# Fitting a nanobody to a ricin B lectin domain

How do you cover a surface where aromatic rings and aliphatic side chains sit among amides and charged groups? Burying the greasy parts pays, but polar groups buried with them give up their water and need new partners. That is the problem at this site on a ricin B lectin domain-containing protein from Streptomyces. All the structures and effects described here come from computation, not experiment.

The target: MAPIIPDGDYWIRNAAFEDLYVDLSGNSTAPNTPICGWELHKGANQKWHVTTTNGVNQYVIKSAAGDAFISQSDIRIYPPQIAGQPVPLQWSIEPVGENLFRIAFVYANGVITLPSNRKGTQLNLEEWIGERNQKWLFESA

The starting nanobody: QVQLQESGGGLVQAGGSLRLSCAASGSISSKNLAGWYRQAPGKQREFVAISYKTTLQYAGSVKGRFTISRDNAKNTVYLQMNSLEPEDTAVYYCNVIKGLWKYWGQGTQVTVSA

This is the structural model for those sequences.
């Protein structure tokens, strides 16, 4: 089965807050570094290496800034927060509309969500309800 | 909340075997990913093995030598490590995913002498 998102580098844009992109805060690869919505500046901390894994339509998403993968924060704040981590986490990237995708947690009902339009808002993991802030565009970098 | 406690680590000569155990404080089933990771000094924590539903996956460096298994009645995950090599020396960490949360144990040291 061909991958829905080809392996490559992407700017990842929120469908609700269309000027905000997935951003590794402060260009830091330290564990638990917040991953936030931020206006596009095309720095390494906004470029994501999206690579298929040995799971069906599963991907790891690594920052071009270094060894930081899009993953779950170890900080126990509800809902779970999205942060850069040195250990990869696999995600299911699934079409949910015309050029729109959700980034789904493989192991339970949760999707990467941008809960606010304020730049610097940390992404979190919320139950899928189909809102546009849970939908993403993958733009070739 | 799930607390994880690894045991079974220790010092072993190359070619030997060890069996690691990971006891979970709460109920776990095949629908909860269970896995083993390891971290050698000065390196990042790396994938070793995972069990999720009917799927077992292994890092290439351990395939054929290590076997992950689980006893869900005892809420325990195992890693059988055979044909150990000095390069397998690391702290081994248990990982479980339950609900939306990842849980890690404190780790158990495995040291393989030449």
């Amino acid at each position: 089965m061909a991958p829905i998102i080809p392996d490559g580098d992407y700017w990842i844009r929120n469908a609700a807050f269309e000027d905000l992109y997935v951003d590794l805060s402060g260009n830091s690869t330290a564990p638990n570094t917040p991953i936030c919505g931020w206006e596009l500046h095309k720095g390494a901390n906004q470029k994501w290496h999206v690579t298929t894994t040995n799971g069906v339509n599963q991907y790891v998403i690594k920052s071009a800034a270094g060894d930081a993968f899009i993953s779950q924060s170890d900080i126990r704040i509800y809902p779970p927060q999205i942060a850069g981590q040195p250990v990869p986490l696999q995600w299911s990237i699934e079409p949910v509309g015309e050029n729109l995708f959700r980034i789904a947690f493989v192991y339970a009902n949760g999707v990467i969500t941008l809960p606010s339009n304020r730049k610097g808002t940390q992404l979190n993991l919320e139950e899928w309800i189909g809102e546009r802030n849970q939908k993403w565009l993958f733009e070739s970098a | 909340q799930v607390q994880l406690q690894e045991s079974g680590g220790g010092l072993v000569q190359a070619g030997g075997s060890l069996r690691l155990s990971c006891a979970a404080s709460g109920s776990i089933s095949s629908k909860n990913l269970a896995g083993w990771y390891r971290q050698a000094p000065g390196k990042q924590r790396e994938f070793v093995a995972i069990s999720y539903k009917t799927t077992l996956q292994y890092a290439g460096s351990v395939k054929g030598r290590f076997t992950i298994s689980r006893d869900n009645a005892k809420n325990t995950v195992y890693l059988q490590m055979n044909s150990l090599e000095p390069e397998d020396t690391a702290v081994y960490y248990c990982n479980v995913i339950k609900g939306l949360w990842k849980y890690w144990g404190q780790g158990t040291q495995v040291t393989v002498s030449a």

Numbering runs sequentially along each chain, with no antibody scheme. Each variant is made from the best design so far, the working design, and compared with it.

At the start, the nanobody's CDR3 loop lies against target residues Q72, R76, I77, P80, F105 and L125. CDR1 and CDR2 meet the target's Y107, and the framework reaches its P86 and V87.

## 1. L100→K, K102→L and Y103→P

This triple mutant is predicted to bind less avidly than the working design. In the original CDR3, L100 rests on the target's P80, F105 and L125, the K102 backbone hydrogen-bonds to target Q72 and R76, and Y103 leans on that arginine. The variant has no reliable pose. A charge among greasy residues and a proline constraining the loop are both plausible culprits.

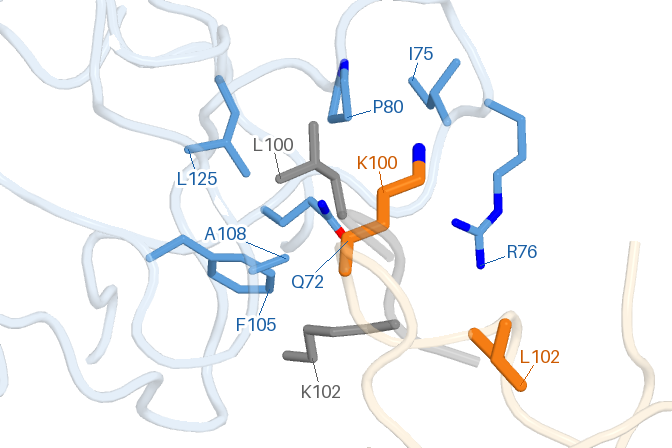
L100→K and K102→L laid onto the earlier pose near target Q72, R76, P80 and F105, with old side chains gray, new ones orange and target residues blue. In every panel, a dashed line is a polar contact in that particular model; the description keeps to bonds found in a majority of the models.

## 2. Y52→H

Honestly, this one looks like a step backward in the prediction. Y52, in CDR2, packs against the target's Y107. Histidine is smaller and more polar, so it may cover that ring less well in these surroundings, but the model offers no dependable pose to check.

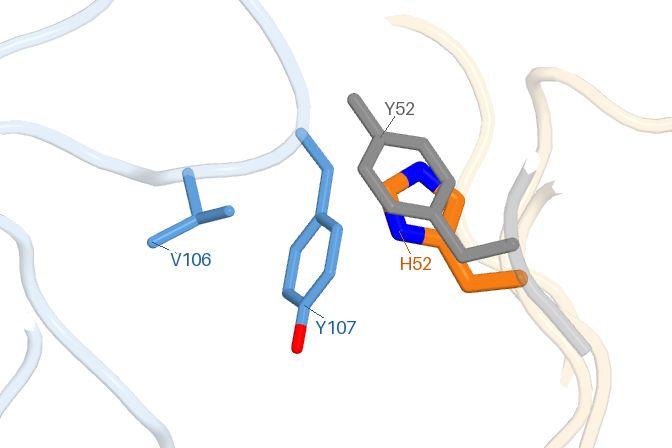
Y52→H beside target V106 and Y107.

## 3. W101→Y

The computed classification for W101→Y is affinity-reducing. This CDR3 tryptophan spreads over the target's R76, I77 and P80, and with tyrosine the placement becomes uncertain. A broad indole suits the flat faces of arginine and proline, and a single ring may be too small a substitute.

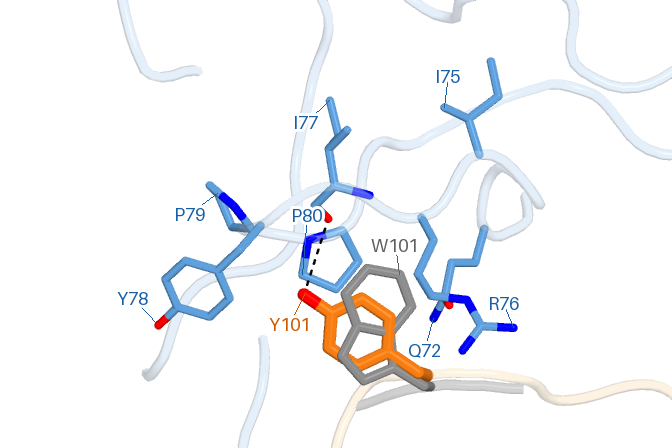
W101→Y near target R76, I77 and P80.

## 4. L33→Q, Y52→G and L100→V

Together, these replacements are expected to weaken binding. L33 in CDR1 and Y52 both touch the target's Y107; one turns polar and the other loses its side chain. Valine also shortens the reach of position 100 toward target F105 and L125. No convincing pose emerges, and the blame cannot be divided.

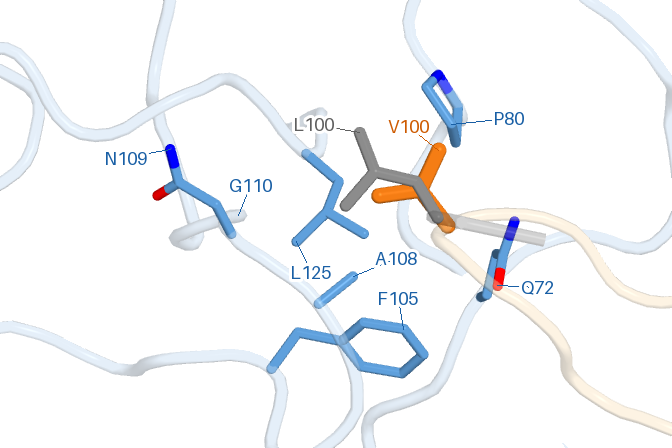
L100→V among target P80, F105 and L125.

## 5. W101→D

Frankly, the modelled result looks like a loss. Aspartate might seem a natural partner for the target's R76, but no trustworthy pose supports such a salt bridge. It likely cannot replace the surface that tryptophan lays over that arginine, I77 and P80.

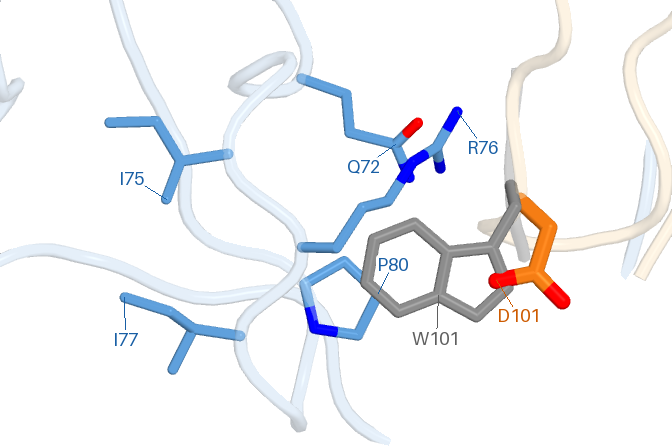
W101→D laid onto the earlier pose near target R76, I77 and P80.

## 6. Y52→F

This mutant classifies as affinity-neutral in the calculation. Phenylalanine packs on the target's Y107 just as tyrosine does, which suggests that the hydroxyl contributes little. With nothing gained, the working design keeps Y52.

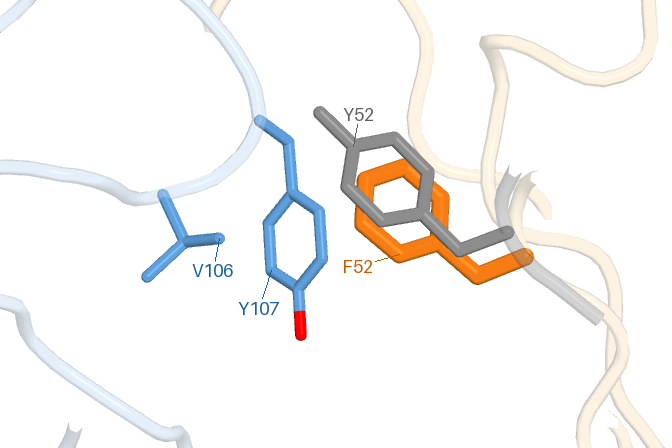
Y52→F beside target V106 and Y107.

## 7. Y52→L, L100→D and K102→E

The combination is predicted to bind less tightly than the working design. It removes the ring facing target Y107, puts an acid where leucine meets target P80 and F105, and reverses the charge beside target Q72. The model cannot settle on a pose. Burying aspartate is probably costly, though its effect is not isolated.

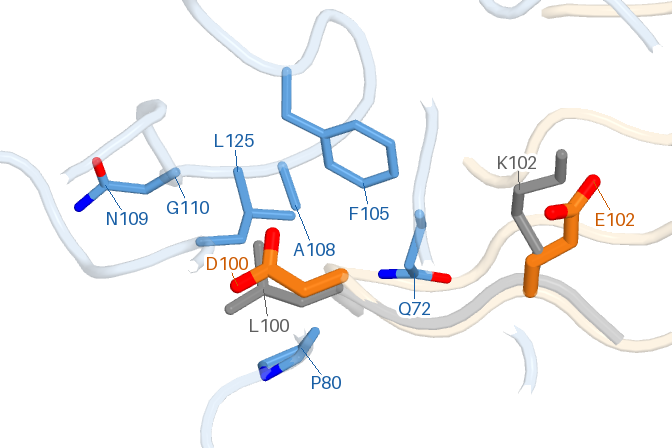
L100→D and K102→E laid onto the earlier pose near target Q72, P80, F105 and L125.

## 8. K102→Y

Honestly, the prediction looks like a wash, and a doubtful one, because the variant's pose is unreliable. K102 hydrogen-bonds to target Q72 and R76 through its backbone, which tyrosine could do too in principle. Whether it does is unclear, and lysine stays.

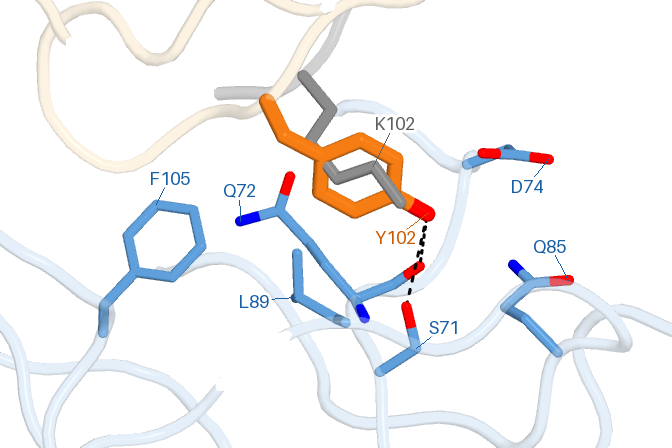
K102→Y near target S71, Q72, L89 and F105.

## 9. G99→Q

G99→Q falls in the affinity-reducing class, as computed. This CDR3 glycine only grazes the target's F105, Y107 and A108, and the glutamine version has no credible pose. Such light contacts do not explain the loss. Perhaps space is tight, or the loop needs glycine's backbone freedom.

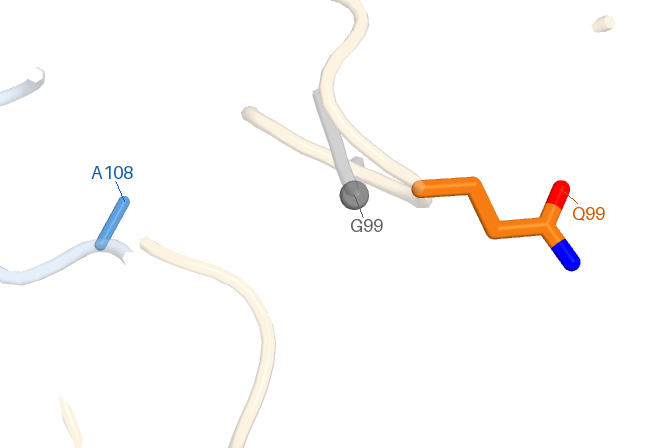
G99→Q beside target A108.

## 10. K102→L

This mutant is predicted to bind much more avidly, and it becomes the working design. The backbone hydrogen bonds to target Q72 and R76 survive, while the packing moves from Q72 to the target's L89. Leucine against leucine plausibly buries greasy surface without the cost of stripping water from a charge.

The pose also shifts. The nanobody's L33 gains target V106, its Q44 gains target F69, and its Y37 trades packing on target V87 for a hydrogen bond to Q90. Its I97 loses target Y107. Variant 1 contained this same replacement, so its companions there apparently masked the benefit.

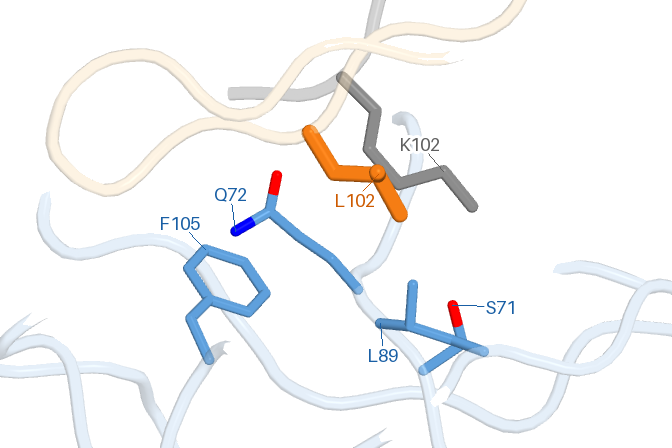
K102→L near target S71, Q72, L89 and F105.

## 11. I50→K, Y52→H and A59→S

This CDR2 trio looks like a real improvement in the model, and all of it carries forward. I50 packed on the target's Y107, whereas K50 hydrogen-bonds to target Q58, Q90 and the backbone of N54. H52 keeps the contact with Y107, and S59 brushes N54 where alanine had no steady partner.

Elsewhere, the nanobody's F47 moves from target Q90 to N54, its Y37 loses the bond to Q90, and its Q57 eases off target Y107. Lysine's new bonds are an attractive explanation, but the replacements arrive together. H52, unfavorable alone in variant 2, may simply be tolerated in this new setting.

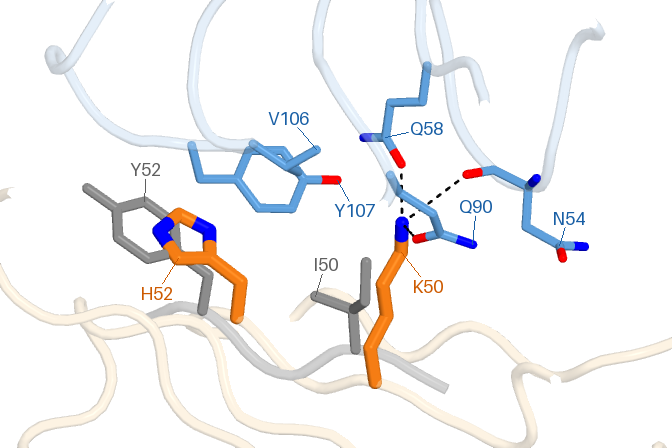
I50→K and Y52→H near target N54, Q58, Q90 and Y107.

## 12. Q57→I

The predicted classification is affinity-enhancing, so I57 joins the working design. Glutamine at this CDR2 position only skims the target's N54, G55, Q58 and Y107, while isoleucine packs on N54. A firm contact, even with a polar residue, seems to be worth more than an amide with no steady partner.

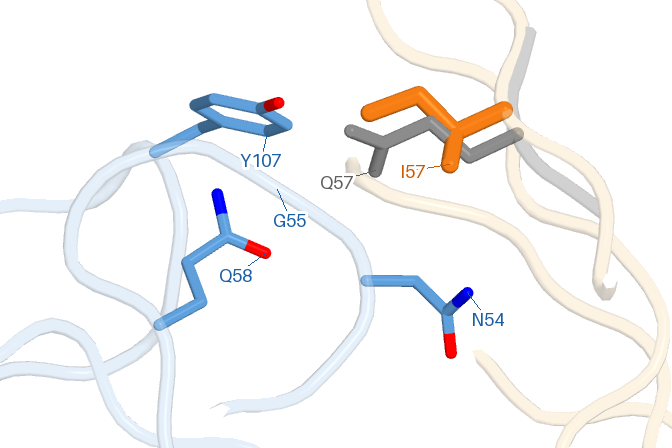
Q57→I near target N54, G55, Q58 and Y107.

## 13. K50→N

This mutant is expected to bind far less avidly than the working design. The hydrogen bonds to target N54, Q58 and Q90 disappear, and asparagine hardly reaches Q90. A new contact between the nanobody's W101 and target I77 does not compensate. Polarity alone seems insufficient here: lysine has the length to bring its donor group to those acceptors.

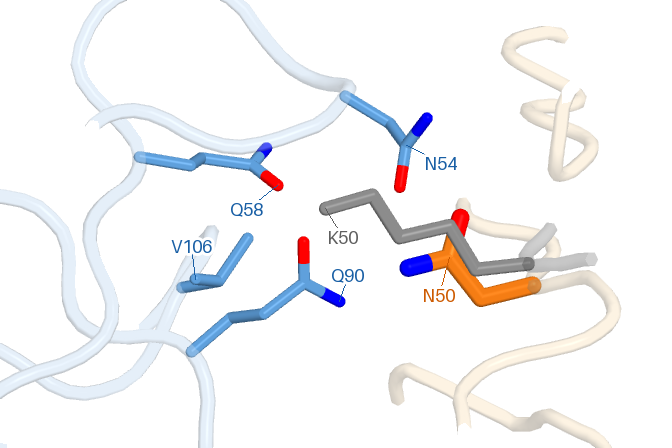
K50→N near target N54, Q58 and Q90.

## 14. L100→T

Honestly, this looks like a long step backward in the prediction. By now L100 nestles among the target's Y78, P80, L125, E126 and E127, with its backbone bonded to Q72. Threonine yields no dependable pose. Shorter and more polar, it probably leaves that space underfilled.

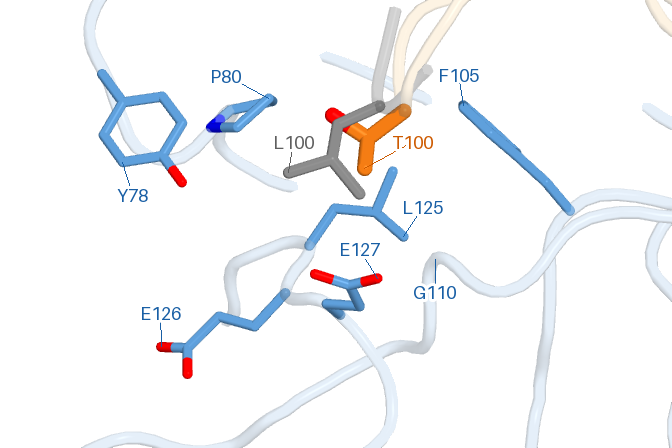
L100→T laid onto the earlier pose among target Y78, P80, L125, E126 and E127.

## 15. L100→K

The computed verdict is strongly affinity-reducing. The target's E126 and E127 might seem to invite lysine, yet the model finds no secure placement. Leucine packs against those residues along with Y78, P80 and L125, so the spot probably rewards nonpolar bulk more than an opposite charge.

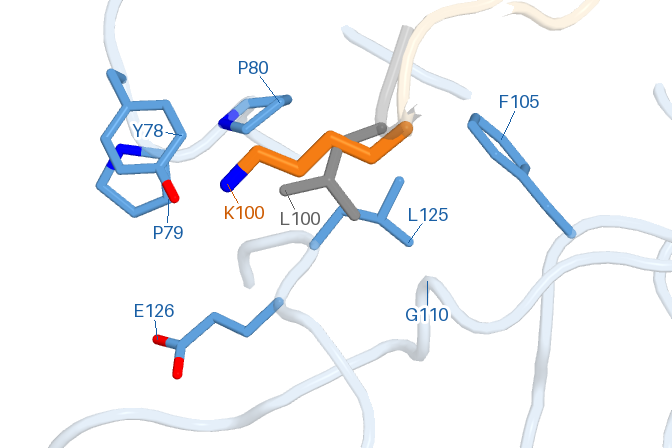
L100→K laid onto the earlier pose among target Y78, P80, L125 and E126.

## 16. W101→Y

On the current working design, this replacement is predicted to weaken binding greatly. Tyrosine keeps tryptophan's contacts with target R76 and P80 and even hydrogen-bonds to the backbone of I77, but the neighboring L100 loses target Y78. The contacts only partly explain so large a drop. As in variant 3, the indole's breadth may be what matters.

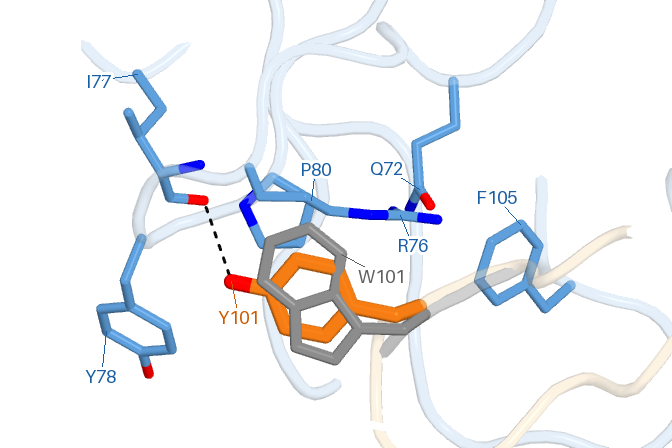
W101→Y near target R76, I77, Y78 and P80.

## What this target wants

The best design is variant 12, carrying I50→K, Y52→H, Q57→I, A59→S and K102→L. It is predicted to bind far better than the starting nanobody, with a confidently modelled interface.

Its sequence: QVQLQESGGGLVQAGGSLRLSCAASGSISSKNLAGWYRQAPGKQREFVAKSHKTTLIYSGSVKGRFTISRDNAKNTVYLQMNSLEPEDTAVYYCNVIKGLWLYWGQGTQVTVSA

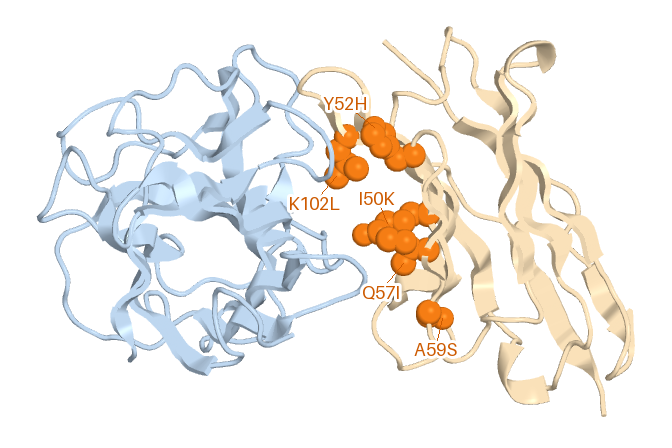
The final complex, with the target pale blue, the nanobody pale orange and the side chains that differ from the start as orange spheres.

The predictions favor a hydrophobic stretch in CDR3: leucine at 100 against target Y78, P80 and L125, tryptophan at 101 over R76 and P80, and leucine at 102 against L89. The backbone of that stretch supplies the hydrogen bonds to target Q72 and R76. Just before it, glycine is preferred to glutamine at 99.

In CDR2, they favor a long hydrogen-bond donor, lysine, at 50 for target N54, Q58 and Q90, and isoleucine at 57 against N54. Position 52 keeps a ring on target Y107, though histidine there succeeds only alongside K50 and S59. The nanobody's L33, I97 and framework complete the packing.

The predictions discourage shrinking the nanobody's W101 or K50, and putting polar or charged side chains at 100. A nearby opposite charge on the target is, in these models, a poor reason to give up a well-fitted hydrophobic side chain.